Shaping an antibody interface against PemK

Target, the growth inhibitor PemK from Sphingomonadaceae: MPPPEPGDVINYIYLFAHEAAAGRDEGVKERPVLVIASDAMGVAVVPITTKGEARSSRSDRIPDPVARAMGLPRAGESHVVVNDVNDFDWRGHDVIDLKTGSFLYGRCPPTYFQKIVRAVQASAALITDRR

Starting antibody Fv: VH: QVQLVQSGAEVKKPGSSVKVSCKASGYDRWFVSIHWVRQAPGQGLEWIGYIMPGFGLLEYNQNFKDKATITADESTNTAYMELSSLRSEDTAFYFCARSPRNAFYWGQGTTVTVSS VL: DIQLTQSPSSLSASVGDRVTMSCKSSQSLYDDILDENALAWYQQKPGKAPKLLIYWASNLESGVPSRFSGSGSGTDFTLTISSLQPEDIATYYCHQGYDGYTFGGGTKLEIK

The site combines a helix running from Phe113 to Ser123, a strand region around Ile36 to Ala44, and a patch near Arg58 and Asp60. Antibody residues carry HC or LC for heavy or light chain, numbered sequentially along each chain; all other residues are PemK's. Every structure and outcome here comes from computational prediction, with nothing measured at the bench. Each mutant is compared with the baseline, the best design so far.

We begin with HC Gly54→Lys. The glycine only grazes Pro6 and Ile36 to Ser38. Predicted affinity is higher, and this mutant becomes the baseline. The lysine forms a salt bridge with Asp39, so the gain probably comes from placing a positive charge beside an acid that glycine could not engage.

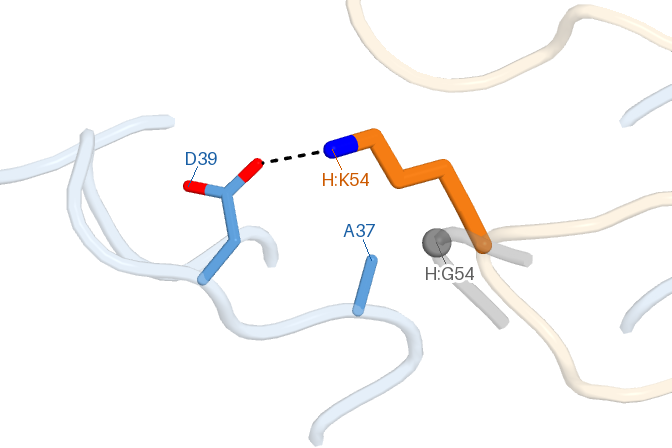
HC Gly54→Lys near Ala37 and Asp39, with the old side chain gray, the new one orange and target residues blue. These views use one predicted model apiece and draw its polar contacts as dashes; the description keeps to bonds found in a majority of the models.

Next is HC Ser33→Asp + HC Arg101→Tyr + LC Asp32→Ser. The serine brushes Gln121, the arginine shares a backbone hydrogen bond with Ala122, and the aspartate sits near the like charge of Asp60. The mutant ranks higher, and all three changes are kept. HC Asp33 hydrogen-bonds to Gln121, HC Tyr101 retains the backbone bond and rests against Ala124, and LC Ser32 removes the apparent repulsion. Any of these could contribute.

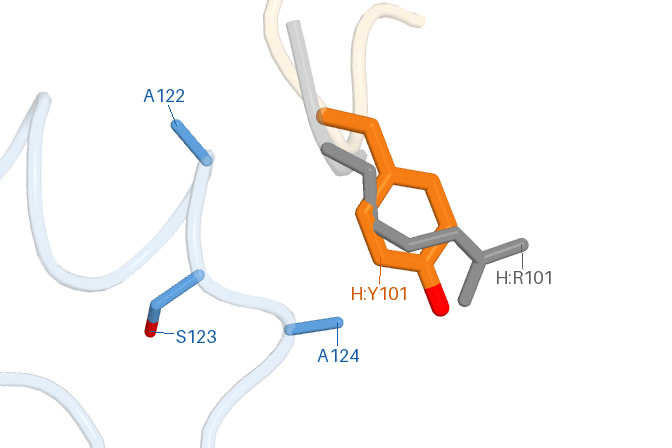
HC Arg101→Tyr beside Ala122, Ser123 and Ala124.

In HC Asp33→Asn + HC Ser99→Thr + LC Leu34→Asp, both original HC residues hydrogen-bond to Gln121, the serine through backbone. The leucine touches Ser123 and has a backbone bond to Arg58. The modelled interaction gets far weaker, so the baseline stays. No reliable complex emerges to explain this, though a charge replacing leucine against the helix, or disturbance around Gln121, could be costly.

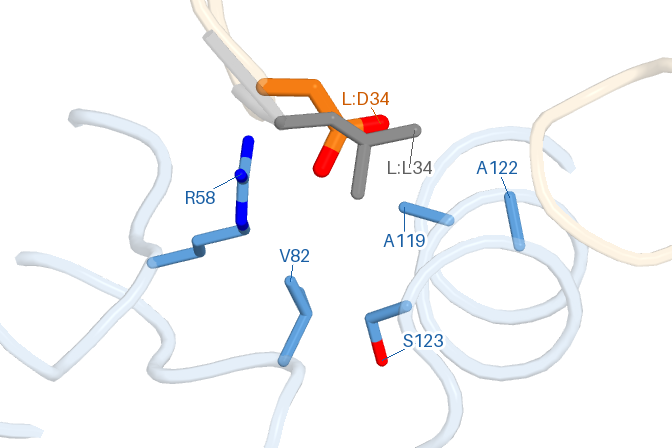
LC Leu34→Asp among Arg58, Val82, Ala119, Ala122 and Ser123.

HC Gly56→Arg + HC Pro100→Asn replaces a glycine with no lasting contact and a proline that skims Gln121 and Ala122. The pair is expected to enhance affinity and joins the baseline. HC Arg56 forms a salt bridge with Glu5, lies against Pro6 and hydrogen-bonds to Ser38, while HC Asn100 finds no stable partner. Elsewhere, HC Lys54 gains a backbone bond to Ser38 and HC Tyr101 loses its bond to Ala122. The arginine is the likelier contributor, but it is not tested alone.

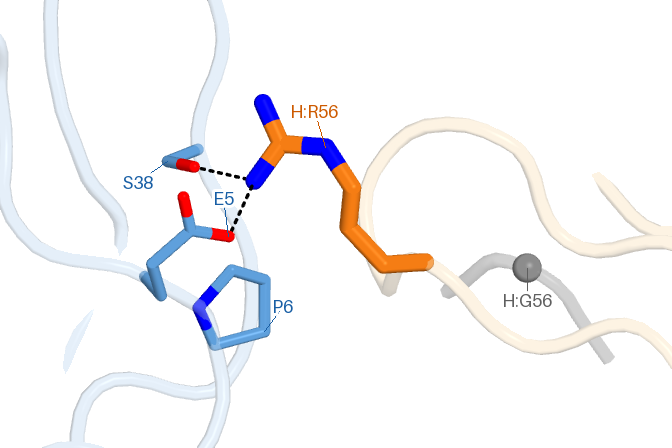
HC Gly56→Arg with Glu5, Pro6 and Ser38.

Consider LC Leu34→Ile + LC Asp35→Asn. The leucine now lies against Ala119 and Ser123, while the aspartate has no regular partner. Predicted affinity is essentially unchanged, and neither change is kept. The isoleucine contacts Arg58 and Ala119, and the asparagine bonds to the Ser57 backbone, but LC Trp56 loses Ala122. These gains and losses may cancel.

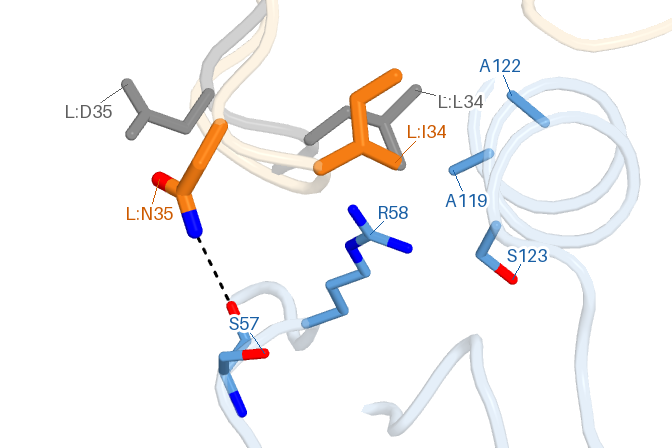
LC Leu34→Ile + LC Asp35→Asn near Ser57, Arg58, Ala119 and Ser123.

HC Arg29→Leu + HC Arg56→Lys alters the salt-bridge partners of Asp39 and Glu5, respectively. This mutant ranks far lower and is dropped. The binding geometry is too uncertain to read. Leucine cannot pair with Asp39, and lysine keeps arginine's charge without its broad hydrogen-bonding group, so either could matter.

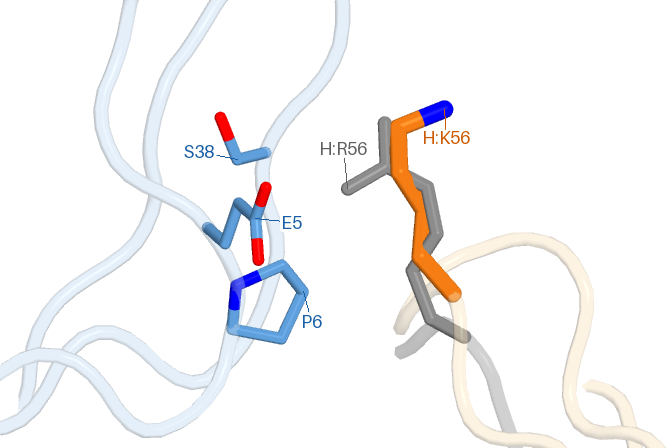
HC Arg56→Lys beside Glu5, Pro6 and Ser38.

In HC Glu59→Arg + LC Ile33→Val, the glutamate starts out hydrogen-bonded to Gln114, and the isoleucine nestles among Asp60, Val82, Lys115 and Ala119. Predicted affinity is lower, and the baseline stands. The arginine preserves the Gln114 bond, but the shorter valine loses Lys115 and Ala119. Poorer filling is a plausible cause, as is adding positive charge near a helix bearing Lys115 and Arg118.

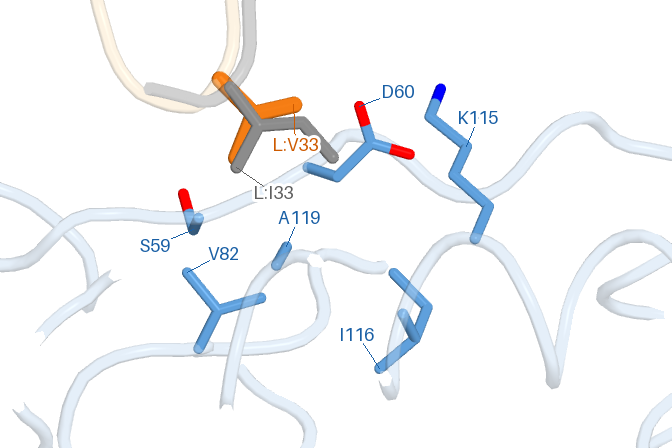
LC Ile33→Val among Asp60, Val82, Lys115 and Ala119.

Now take HC Asn102→Gly + LC Leu34→Ile + LC Tyr98→Ser. The asparagine holds no persistent contact, the leucine meets Ala119 and Ser123, and the tyrosine grazes Arg118. The combination is predicted to be harmless but brings no gain, so it is not adopted. The glycine remains unengaged, the isoleucine adds Ala122, and the serine makes a backbone bond to Arg118. Similar hydrophobic side chains seem interchangeable at LC position 34.

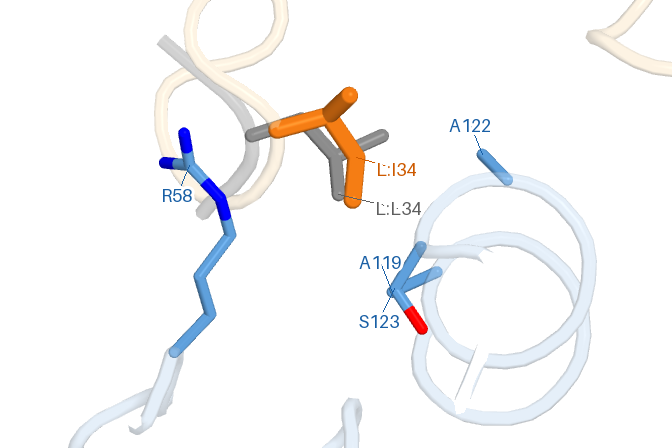
LC Leu34→Ile with Arg58, Ala119, Ala122 and Ser123.

HC Phe31→Leu + LC Leu34→Ile + LC Tyr98→Ser repeats those LC changes and replaces a ring lodged among Ile36, Val120, Gln121 and Ile127. The modelled interaction gets weaker, and the mutant is set aside. HC Leu31 makes a backbone bond to Gln121 but loses the hydrophobic contacts. LC Ile34 still meets the helix, and LC Ser98 only skims Arg118. Since the LC changes were just tolerated, suspicion falls on the missing ring.

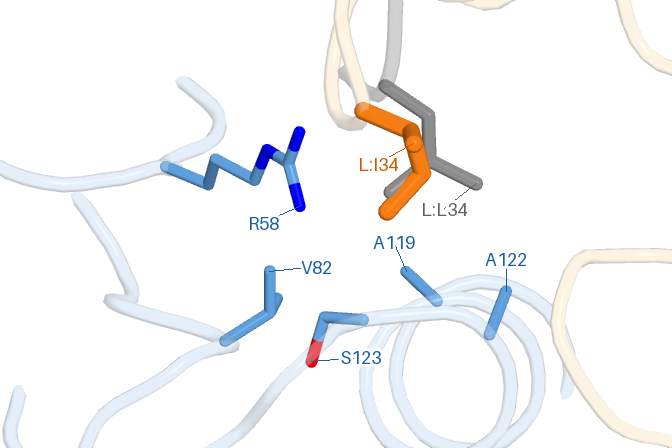
LC Leu34→Ile near Arg58, Val82, Ala119, Ala122 and Ser123.

With HC Trp30→Tyr + HC Asn102→His, we replace the unengaged asparagine and a tryptophan that covers Ala37, Ser38, Asp39, Val43 and Ala44 while hydrogen-bonding to Asp87. This is expected to reduce affinity sharply and is not retained. The tyrosine keeps the Asp87 bond but loses Ser38, Asp39 and Val43, and the histidine touches Ala122. Tryptophan's breadth probably matters, although the histidine may share responsibility.

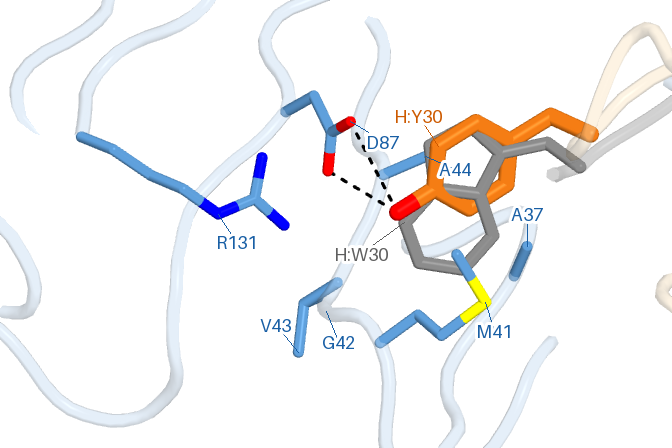
HC Trp30→Tyr among Ala37, Val43, Ala44 and Asp87.

HC Asn102→Gly, on its own, removes a side chain with no consistent target contact. The mutant ranks about level with the baseline, which stays. The glycine merely brushes Ala122, suggesting that the asparagine contributes little.

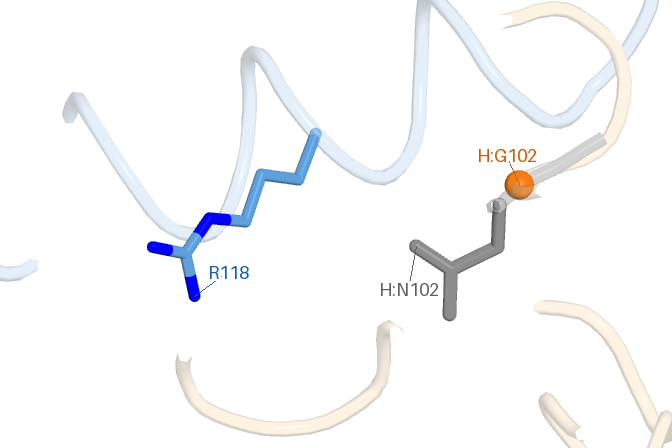
HC Asn102→Gly shown with Arg118.

HC Asp33→Phe + LC Tyr101→Asn replaces a hydrogen-bond partner of Gln121 and a ring lightly touching Arg118. Predicted affinity is much lower, so both changes are discarded. The phenylalanine presses against Val117 and Gln121 without the hydrogen bond, and the asparagine makes no lasting contact. A bulky nonpolar group may fit poorly here, or the lost tyrosine may have supported the antibody's loops.

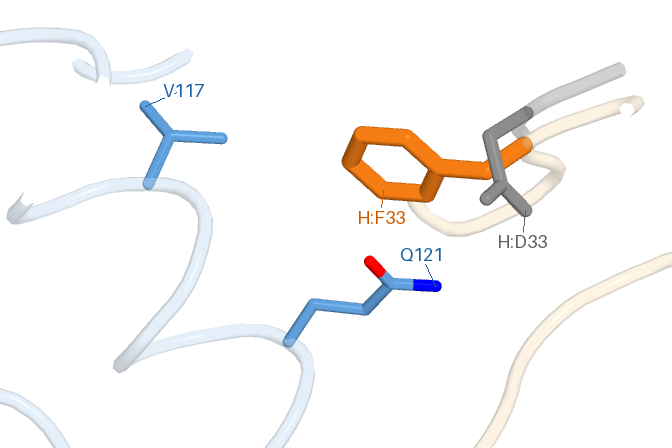
HC Asp33→Phe beside Val117 and Gln121.

In HC Phe31→Arg + LC Gly100→Asp, the phenylalanine comes from the hydrophobic patch of Ile36, Val120 and Ile127, and the glycine from the fringe of Arg118. The pair is predicted to be very harmful and is left behind. The arginine trades that patch for Ala124 and a bond to the Gln121 backbone, while the aspartate forms no salt bridge with Arg118. Neighboring HC Trp30 loses Ser38, Asp39 and Val43. A charged group likely suits the patch poorly, though the glycine change may also hurt.

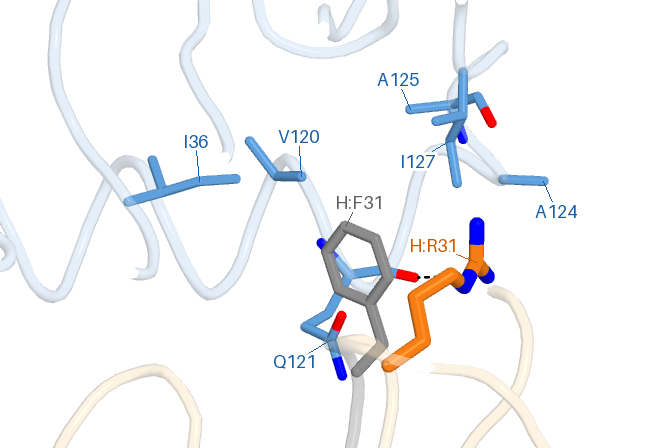
HC Phe31→Arg near Ile36, Val120, Gln121, Ala124 and Ile127.

HC Phe31→Leu is now made alone, at the ring touching Ile36, Val120, Gln121 and Ile127. It ranks lower, and phenylalanine stays. Of those partners, leucine keeps only Ile127. This change is therefore enough to explain the earlier decline in the mutant containing it, and it suggests that the patch needs size and shape as well as hydrophobicity.

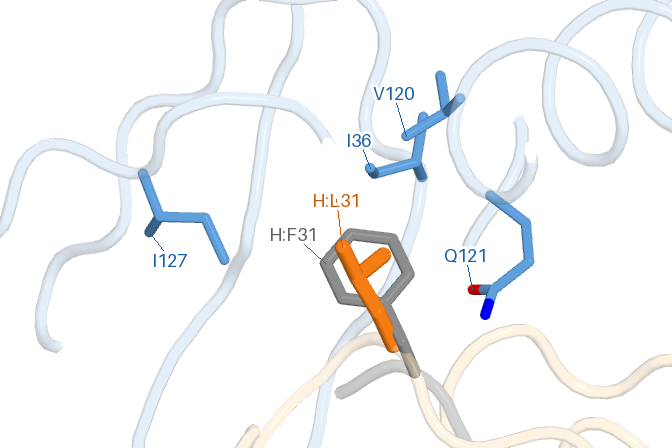
HC Phe31→Leu among Ile36, Val120, Gln121 and Ile127.

HC Lys54→Gly restores the starting residue where lysine has a salt bridge to Asp39 and a backbone bond to Ser38. The modelled interaction gets weaker, so lysine remains. Glycine loses both links, and HC Met52 and HC Leu57 lose contact with Val117. The lysine thus still appears useful after the other changes, perhaps also steadying its loop.

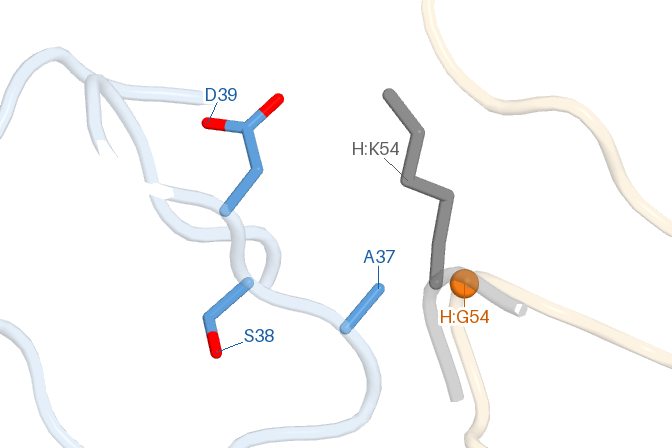
HC Lys54→Gly beside Ala37, Ser38 and Asp39.

HC Phe31→His + LC Gly100→Ala again alters the ring on the hydrophobic patch and the glycine skimming Arg118. Predicted affinity is far lower, and the baseline holds. The antibody settles in a different position, with histidine only grazing Gln121 and alanine only grazing Arg118. A smaller, polar ring seems a poor substitute. However, both large declines involving HC Phe31 also replace LC Gly100, so the causes cannot be separated.

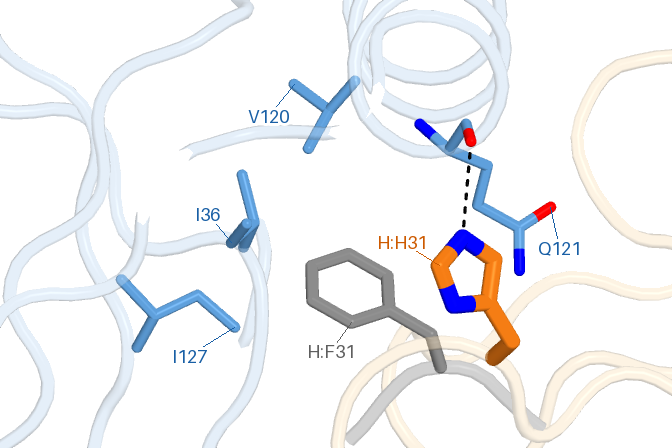
HC Phe31→His near Ile36, Val120, Gln121 and Ile127.

The best design carries HC Ser33→Asp + HC Gly54→Lys + HC Gly56→Arg + HC Pro100→Asn + HC Arg101→Tyr + LC Asp32→Ser. It ranks far higher than the start, and its interface is confidently modelled.

Final sequence: VH: QVQLVQSGAEVKKPGSSVKVSCKASGYDRWFVDIHWVRQAPGQGLEWIGYIMPKFRLLEYNQNFKDKATITADESTNTAYMELSSLRSEDTAFYFCARSNYNAFYWGQGTTVTVSS VL: DIQLTQSPSSLSASVGDRVTMSCKSSQSLYDSILDENALAWYQQKPGKAPKLLIYWASNLESGVPSRFSGSGSGTDFTLTISSLQPEDIATYYCHQGYDGYTFGGGTKLEIK

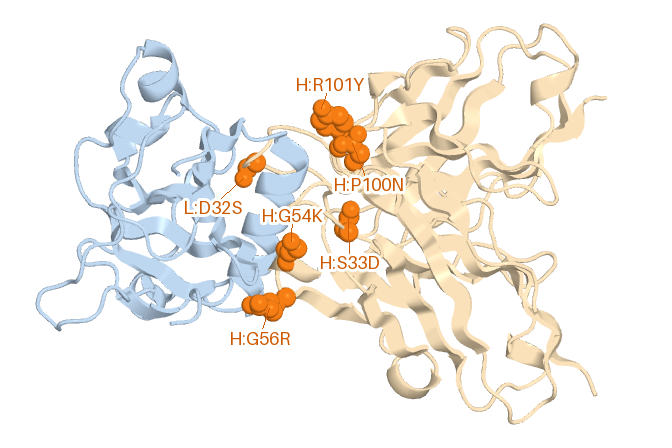
The whole final complex, with PemK pale blue, the antibody pale orange and side chains that differ from the start as orange spheres.

Against PemK, the predictions favor a hydrophobic center bordered by matched charges. The best-isolated preferences are phenylalanine at HC 31, covering Ile36, Val120 and Ile127, and lysine at HC 54, pairing with Asp39. Combined changes also support tryptophan at HC 30 across the strand surface, arginines at HC 29 and HC 56 facing Asp39 and Glu5, aspartate at HC 33 bonding to Gln121, and isoleucine at LC 33 between Val82 and the helix. HC Met52, HC Phe55 and HC Leu57 supply untested hydrophobic contacts around Val117.

LC 34 accepts leucine or isoleucine, and HC 102 accepts glycine. The predictions argue against shrinking the aromatic anchors, putting polar or charged groups in their place, or removing positive charge opposite Asp39. More tentatively, they favor keeping glycine at LC 100 and avoiding an acid at LC 32, beside Asp60.